# Designing an antibody against an archaeal biotin/lipoyl-binding protein

The target is a biotin/lipoyl-binding protein from Euryarchaeota, or possibly one domain of it. Its site spans strands and loops where charged and polar side chains mix with hydrophobic ones.

Target sequence: MNEEIVTAPLPGKILEIKAKEGSVIKPGDVVVVIESMKMENEIRAQTYGKVKEIKVRSGEVVDIGRELIIIERKGGEGYGK

Starting antibody Fv: VH: QVQLKESGPGLVAPSQSLSITCTVSGFSLTSRLVHWVRQPPGKGLEWLGMMLISGSAIYNSALKSRLSISKDNSKSQVFLKMNSLQTDDTAMYYCASPGKRPITSMAYWGQGTSVTVSS VL: DIVMTQSPSSLAMSVGQKVTMNCKSSQSLLNLSFKRDFLAWYQQKPGQSPKLLIYFASLRHSGVPDRFIGSGSGTDFTLTISSVEAEDLADYFCQQSLLTPYTFGGGTKVEIK

Here is the predicted structure of the unmutated complex.
């Protein structure tokens, strides 16, 4: 079992959490949007899986490296949705 | 300024448990994660798991059934426990952390603590 | 698990020579959000802990001499020592941090002859 730990690549404010706990995710899906220096930054998943836990809330200010979402990989390409 | 230091038992009998403490300074465990890595004598490096900023632990799945990682933020300590030790668990055990840059790499390492599993 | 394969397993060079070592991952290490390859290089001198040299495939960590050059992308990566020095005697490891378990290559041992 492999996990992807999605972290903040830059400091900013969480504008939107697009992922939902228990939902299926695929590579390239936008999971969180961070506002930094008046720009929106889309944070994307790298793997197929299920959202295990969301570690942040909308409106929260985060620094580089803050864990945002944990994704649990489930059998690879079986997750089309 | 950033420092990590491991403290462990040295010698452990087979089938017993290993407990290692990583004491950190120069940063807060509320701001950086900590990895555990081991290295058998003369061999390569194996990632064991990590203690996240949030307090959740992530484990190498090959060892997950035997590992427990926890921390005490107020004492600046991260703890590794491994059950059911065998002789092939003999290794140097390290804790390591990212820097502020790079956030995805192990920029700071402890000196390591040697663990020998032998009767 | 992402398998990291290093070559050669060992090499010996004279001071001043160019050293090249390779690292190949079983899948792309490109992180889509960072737009960076999550590949690092470590140096481990005899009897010492590993030391970070390169992160994001090509960026030198603070205090690392300019002679250490990381390059490559995707699945193929190279660490070059442009003019090797006696103090560069060490094992060199690549490591991916894209997906847990984070995995290391088997190492390249560099000797100075």
């Amino acid at each position: 079992m492999n996990e992807e730990i999605v972290t903040a690549p830059l400091p900013g404010k969480i504008l939107e959490i697009k992922a939902k706990e228990g939902s299926v995710i695929k590579p390239g899906d936008v999971v969180v949007v961070i506002e930094s220096m008046k720009m929106e930054n889309e944070i994307r998943a790298q793997t197929y899986g299920k959202v295990k836990e969301i570690k942040v809330r909308s409106g929260e200010v985060v620094d580089i490296g803050r864990e945002l979402i944990i994704i649990e990989r489930k059998g690879g390409e079986g997750y089309g949705k | 300024q950033v420092q990590l230091k491991e403290s462990g038992p040295g010698l452990v009998a087979p089938s017993q448990s290993l407990s290692i403490t990583c004491t950190v300074s120069g940063f807060s465990l509320t701001s950086r994660l900590v990895h555990w890595v081991r290295q058998p004598p003369g061999k390569g490096l194996e990632w064991l798991g990590m203690m996240l900023i949030s307090g959740s632990a992530i484990y190498n799945s090959a060892l997950k059934s035997r590992l427990s990682i926890s921390k005490d933020n107020s004492k600046s300590q991260v703890f590794l426990k491994m059950n059911s030790l065998q002789t092939d668990d003999t290794a140097m055990y390290y804790c390591a952390s990212p820097g502020k840059r790079p956030i995805t790499s192990m920029a700071y390492w402890g000196q390591g603590t040697s663990v020998t599993v032998s009767s | 698990d992402i398998v990291m394969t290093q070559s050669p397993s060992s090499l010996a060079m004279s001071v001043g020579q160019k050293v090249t070592m390779n690292c190949k991952s079983s899948q792309s290490l490109l992180n889509l959000s960072f737009k960076r390859d999550f590949l690092a290089w470590y140096q481990q001198k005899p009897g010492q802990s590993p030391k970070l040299l390169i992160y994001f495939a090509s960026l030198r960590h603070s205090g690392v001499p300019d002679r250490f050059i990381g390059s490559g992308s995707g699945t193929d990566f190279t660490l070059t020592i442009s003019s090797v020095e006696a103090e560069d005697l060490a094992d060199y490891f690549c490591q991916q941090s894209l997906l847990t378990p984070y995995t290391f290559g088997g190492g390249t041992k560099v000797e100075i002859k």

Numbering is sequential along each chain, and antibody residues are marked heavy-chain or light-chain. Every structure and binding outcome here is computed rather than measured. Each step mutates the reference, meaning the best design so far.

1. Can you say whether light-chain N31K + L99Y raises predicted binding? It doesn't; it lowers it sharply. In the reference, light-chain L99 rests against target E4 and T47, while light-chain N31 grazes target Q46. Tyrosine may be too bulky for the leucine's place, but the variant cannot be positioned reliably, so its contacts are unknown.

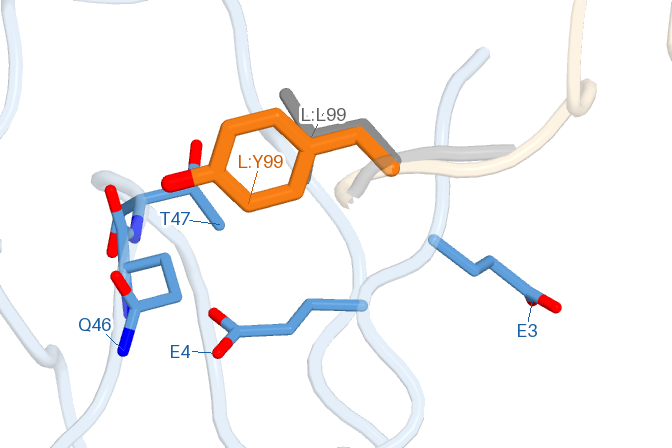
Light-chain L99Y is overlaid on the reference pose near target E4 and T47, with the old side chain gray, the new one orange and target residues blue. In every panel, a dashed line is a polar contact in that particular model; a bond that most other predictions lack is treated as absent in the text.

2. Does binding get worse or better with heavy-chain S56I + light-chain L99R? Much worse, the prediction says, with no dependable pose. Isoleucine lacks the hydroxyl through which heavy-chain S56 hydrogen-bonds to target K55. Arginine might seem a good partner for target E4, but any such attraction appears insufficient to rescue the pair.

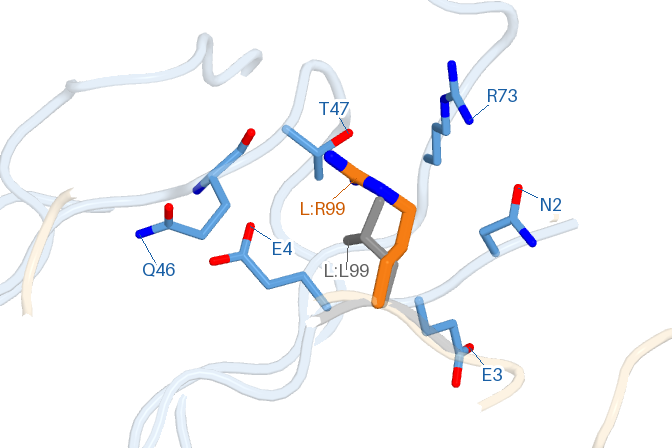
Light-chain L99R is overlaid on the reference pose near target E4, T47 and R73.

3. Is predicted binding preserved, improved or reduced following heavy-chain I53L + light-chain L99I? Reduced. Heavy-chain I53 lies against target E67 and bonds to it through the backbone. Both mutations merely move a side-chain branch, which suggests that shape matters at one or both positions, though the new contacts are uncertain.

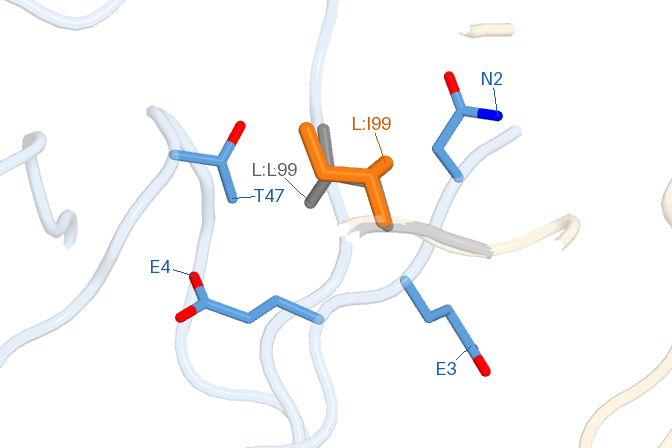
Light-chain L99I is laid onto the reference pose beside target E4 and T47.

4. Does heavy-chain L52R + light-chain N31Y raise modelled binding? It doesn't; binding is predicted to fall steeply. Heavy-chain L52 sits against target E67. A nearby glutamate does not guarantee a salt bridge, since arginine also needs room and the proper angle. With no trustworthy pose, either mutation could be responsible.

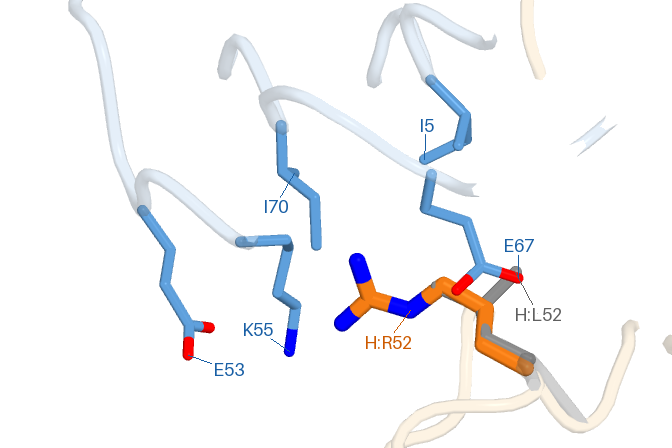
Heavy-chain L52R is laid onto the reference pose near target I5, K55 and E67.

5. Is binding worse or better with heavy-chain S56V + light-chain T100I? Far worse, as computed, and the placement is unresolved. Light-chain T100 bonds through its backbone to target N2 and E3, and through its hydroxyl to the backbone of target E3. Both mutations remove a bonding hydroxyl, a plausible cause of the loss.

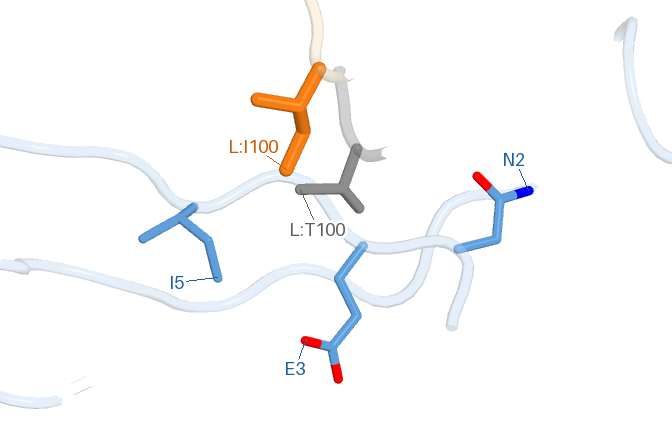
Light-chain T100I is shown with target N2, E3 and I5.

6. Does light-chain L32S + T100Y preserve, improve or reduce predicted binding? It greatly reduces it. Light-chain L32 meets target Q46 with both its side chain and a backbone hydrogen bond. Serine offers less packing surface, and tyrosine holds its hydroxyl much farther out than threonine does. Either could matter, but no reliable structure confirms it.

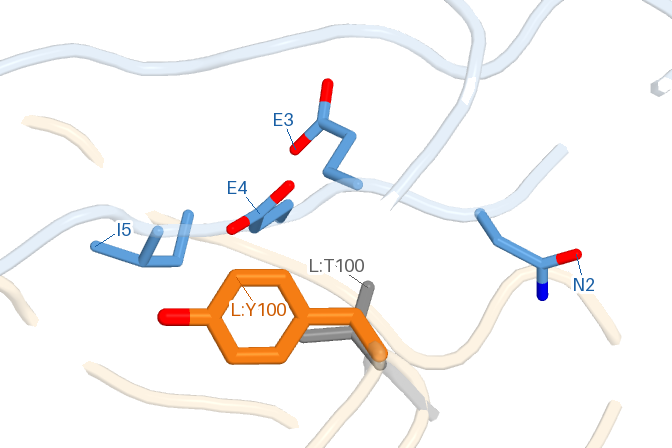
Light-chain T100Y is superimposed on the reference pose beside target N2, E3, E4 and I5.

7. Would you expect light-chain S33A + L98N to raise binding? In the prediction it lowers it substantially, leaving the pose in doubt. Light-chain S33 touches target I43 and bonds to the backbone of target R44, which alanine's side chain cannot do. Asparagine may also weaken the packing of light-chain L98 against target Q46.

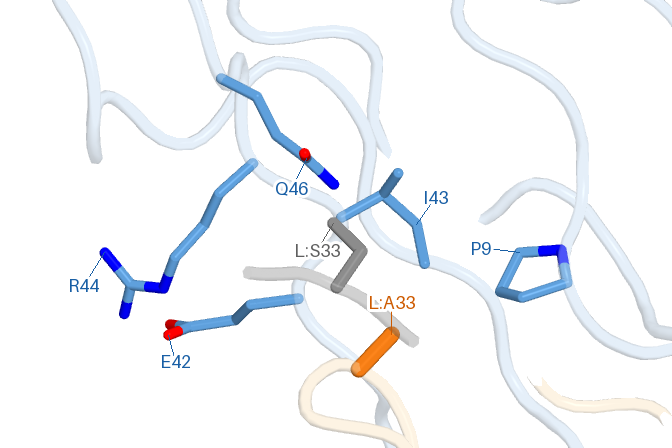
Light-chain S33A is shown with target I43 and R44.

8. Which way does predicted binding go with light-chain L99I + T100V? Far down, with no convincing placement. Valine has nearly threonine's shape but cannot make its side-chain bond to the backbone of target E3. That points toward the hydroxyl, although light-chain L99I also appears in the unfavorable step 3 and may share the blame.

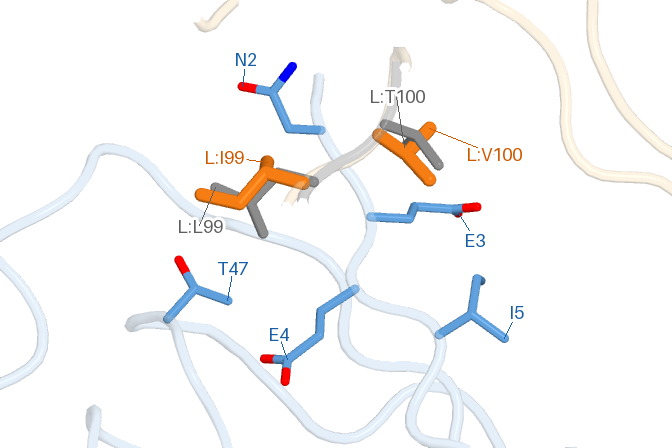
Light-chain L99I + T100V is overlaid on the reference pose near target E3, E4 and T47.

9. Is binding preserved, improved or reduced following heavy-chain L52H + light-chain S33W? Strongly reduced, by prediction. Histidine brings a polar ring where leucine meets target E67. Tryptophan replaces the hydroxyl that bonds to target R44 and may crowd that strand. The modelled complex is too uncertain to show either effect.

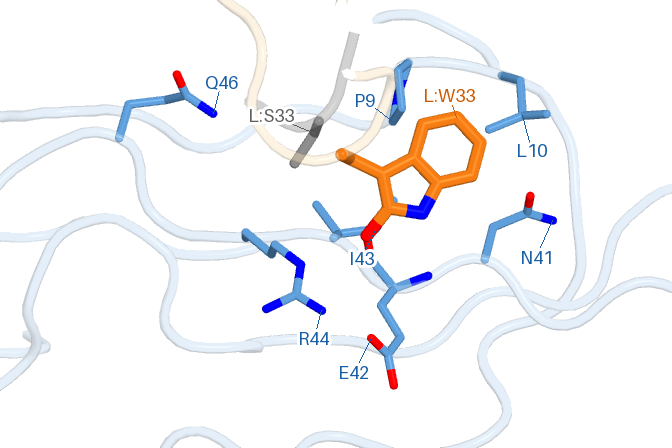
Light-chain S33W is shown with target P9, I43 and R44.

10. Can you say whether light-chain T100I + Y102F raises computed binding? It doesn't; it lowers it greatly, and no clear pose emerges. Light-chain Y102 only brushes target I5, so losing the threonine's bond to target E3 is the likelier explanation, in line with steps 5, 6 and 8.

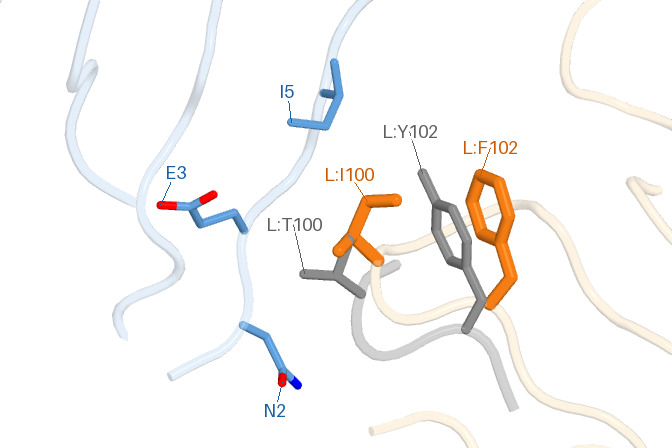
Light-chain T100I + Y102F is shown with target N2, E3 and I5.

11. Does binding get worse or better with heavy-chain L33Q + light-chain S33T? Better, the prediction says, and this variant becomes the reference. Heavy-chain L33 hardly reaches target E67, whereas glutamine's amide hydrogen-bonds to it. Light-chain T33 retains a hydroxyl and keeps serine's contacts with target I43 and R44, while light-chain L32 gains packing against target P27. The new bond is an appealing explanation, but either mutation may contribute.

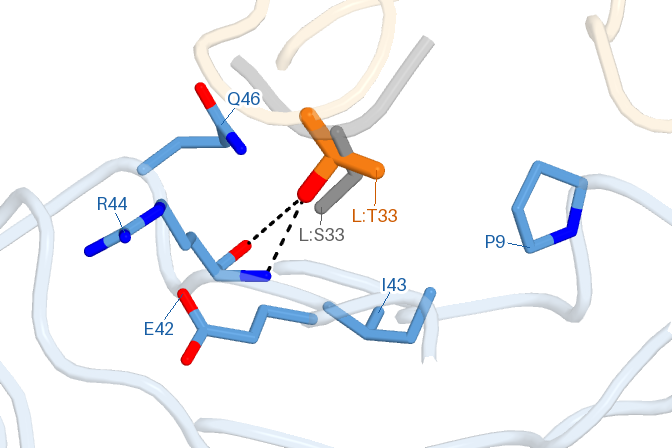
Light-chain S33T is shown with target I43 and R44.

12. Does heavy-chain L52R + K100W preserve, improve or reduce predicted binding? It reduces it severely, and the new contacts cannot be established. Heavy-chain K100 makes only glancing contact with target I64, and tryptophan trades its charge for bulk. As in step 4, arginine may disturb the leucine's fit against target E67.

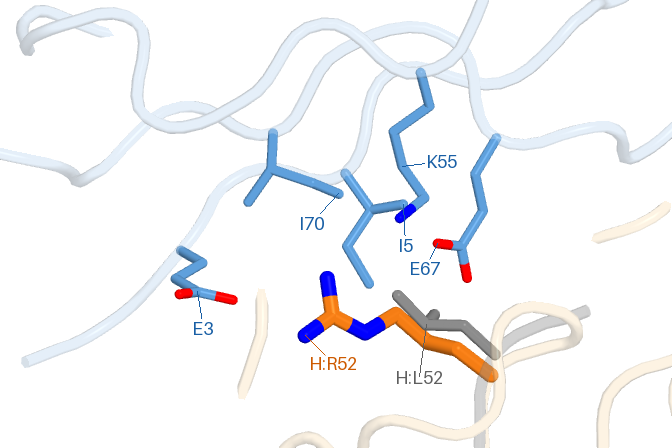
Heavy-chain L52R is shown with target I5, K55 and E67.

13. Does heavy-chain S54T + light-chain F34Q raise predicted binding? It does, and both mutations join those of step 11 in the reference. Like serine, heavy-chain T54 touches and hydrogen-bonds to target K55, and its backbone bonds to target E67. Light-chain Q34 lies against target P9, as phenylalanine does. These unchanged contacts do not explain the gain.

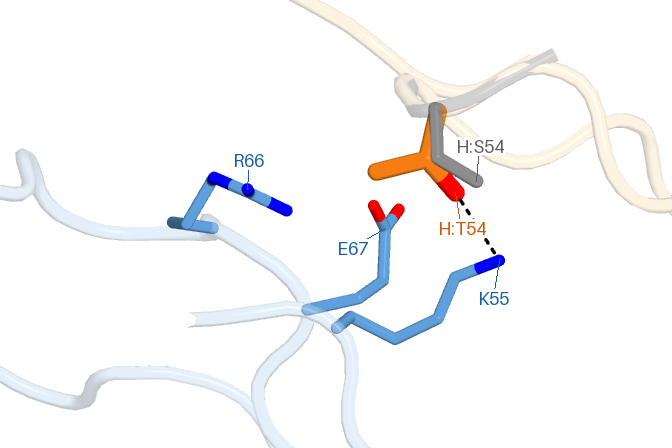
Heavy-chain S54T is shown with target K55, R66 and E67.

14. Is binding worse or better with heavy-chain I53V + light-chain T100R? Worse, as modelled. The shorter heavy-chain V53 loses target E67 and just skims target G65. Light-chain R100 exchanges the bonds to target N2 and E3 for a backbone bond to target R73. Heavy-chain Q33 also loses its bond to target E67, and heavy-chain T54 lets go of target K55, suggesting a wider shift.

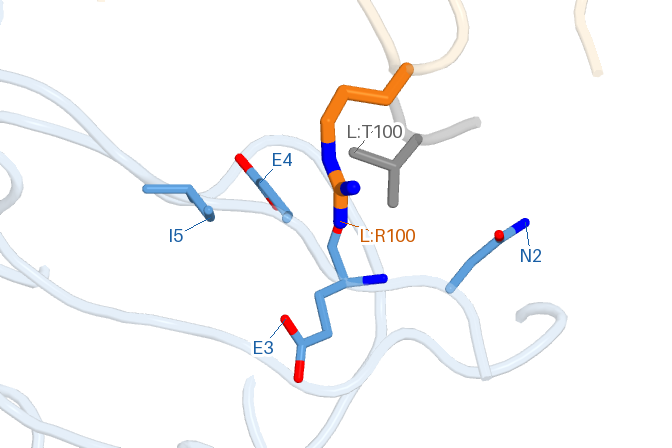
Light-chain T100R is shown with target N2, E3, E4 and I5.

15. Is predicted binding preserved, improved or reduced following heavy-chain L52P + light-chain L99D? Greatly reduced. Proline still touches target E67. Aspartate keeps leucine's contact with target R73 and adds a salt bridge there, but loses target E4 and T47. Light-chain T100 gains packing against target I5. However, heavy-chain S56 and light-chain L30 lose their respective bonds to target K55 and Q46, and heavy-chain I58 stops packing against target E3. A new salt bridge apparently cannot repay such scattered losses.

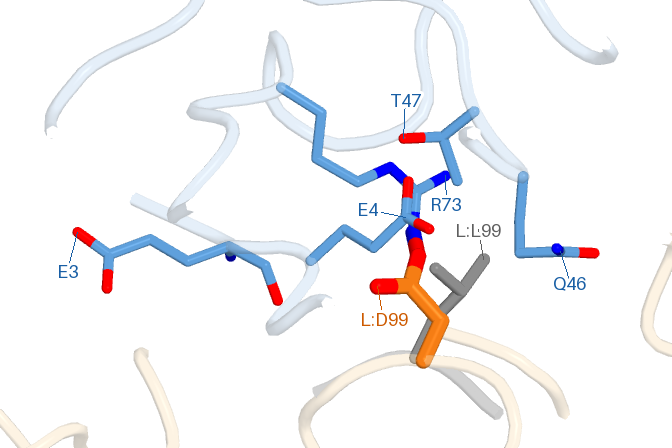
Light-chain L99D is shown with target E4, T47 and R73.

16. Would you expect light-chain L32F + L98Y to raise binding? It is predicted to lower it considerably. Both leucines lie against target Q46, and light-chain L32 also meets target P27. Aromatic rings may be too large here, though the variant has no secure pose to check.

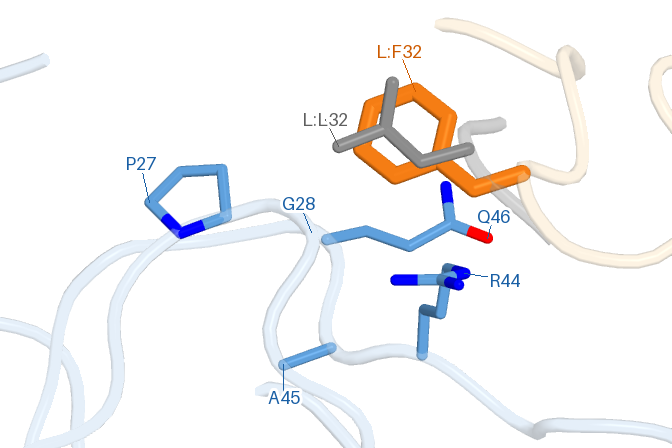
Light-chain L32F is shown with target P27 and Q46.

The best design overall comes from step 13 and carries heavy-chain L33Q + S54T with light-chain S33T + F34Q. Its predicted binding is far better than the starting design's, and its interface is modelled with moderate confidence.

Final sequence: VH: QVQLKESGPGLVAPSQSLSITCTVSGFSLTSRQVHWVRQPPGKGLEWLGMMLITGSAIYNSALKSRLSISKDNSKSQVFLKMNSLQTDDTAMYYCASPGKRPITSMAYWGQGTSVTVSS VL: DIVMTQSPSSLAMSVGQKVTMNCKSSQSLLNLTQKRDFLAWYQQKPGQSPKLLIYFASLRHSGVPDRFIGSGSGTDFTLTISSVEAEDLADYFCQQSLLTPYTFGGGTKVEIK

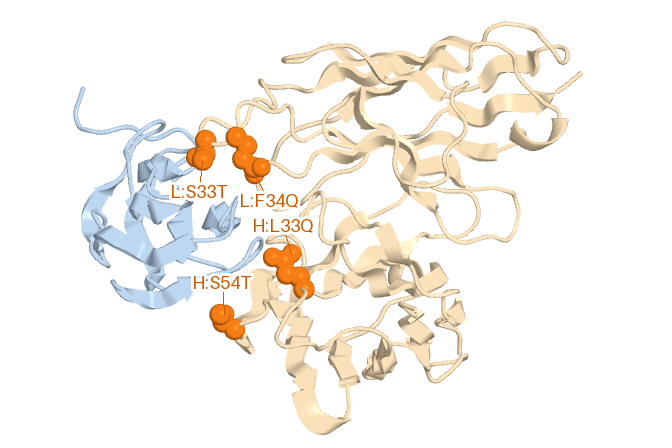
The whole final complex shows the target in pale blue and the binder in pale orange, with side chains that differ from the start as orange spheres.

What does this target want from a binder? Because the mutations come in pairs, preferences at single positions are inferences. On the heavy chain, the predictions favor an amide at 33 to bond with target E67, leucine at 52 and isoleucine at 53 to pack against it, and small hydroxyl side chains at 54 and 56 for target K55. In the final model, heavy-chain I58 also covers target E3 and I5, and heavy-chain K100 forms a salt bridge with target D63.

On the light chain, the predictions favor threonines at 33 and 100, bonding to the backbone of target R44 and E3 respectively. They favor leucines at 32 and 98 around target Q46, and at 99 against target E4, T47 and R73, while 34 accepts glutamine beside target P9. They argue against removing the bonding hydroxyls on either chain, or replacing the packing leucines with aromatic, charged or even differently branched residues.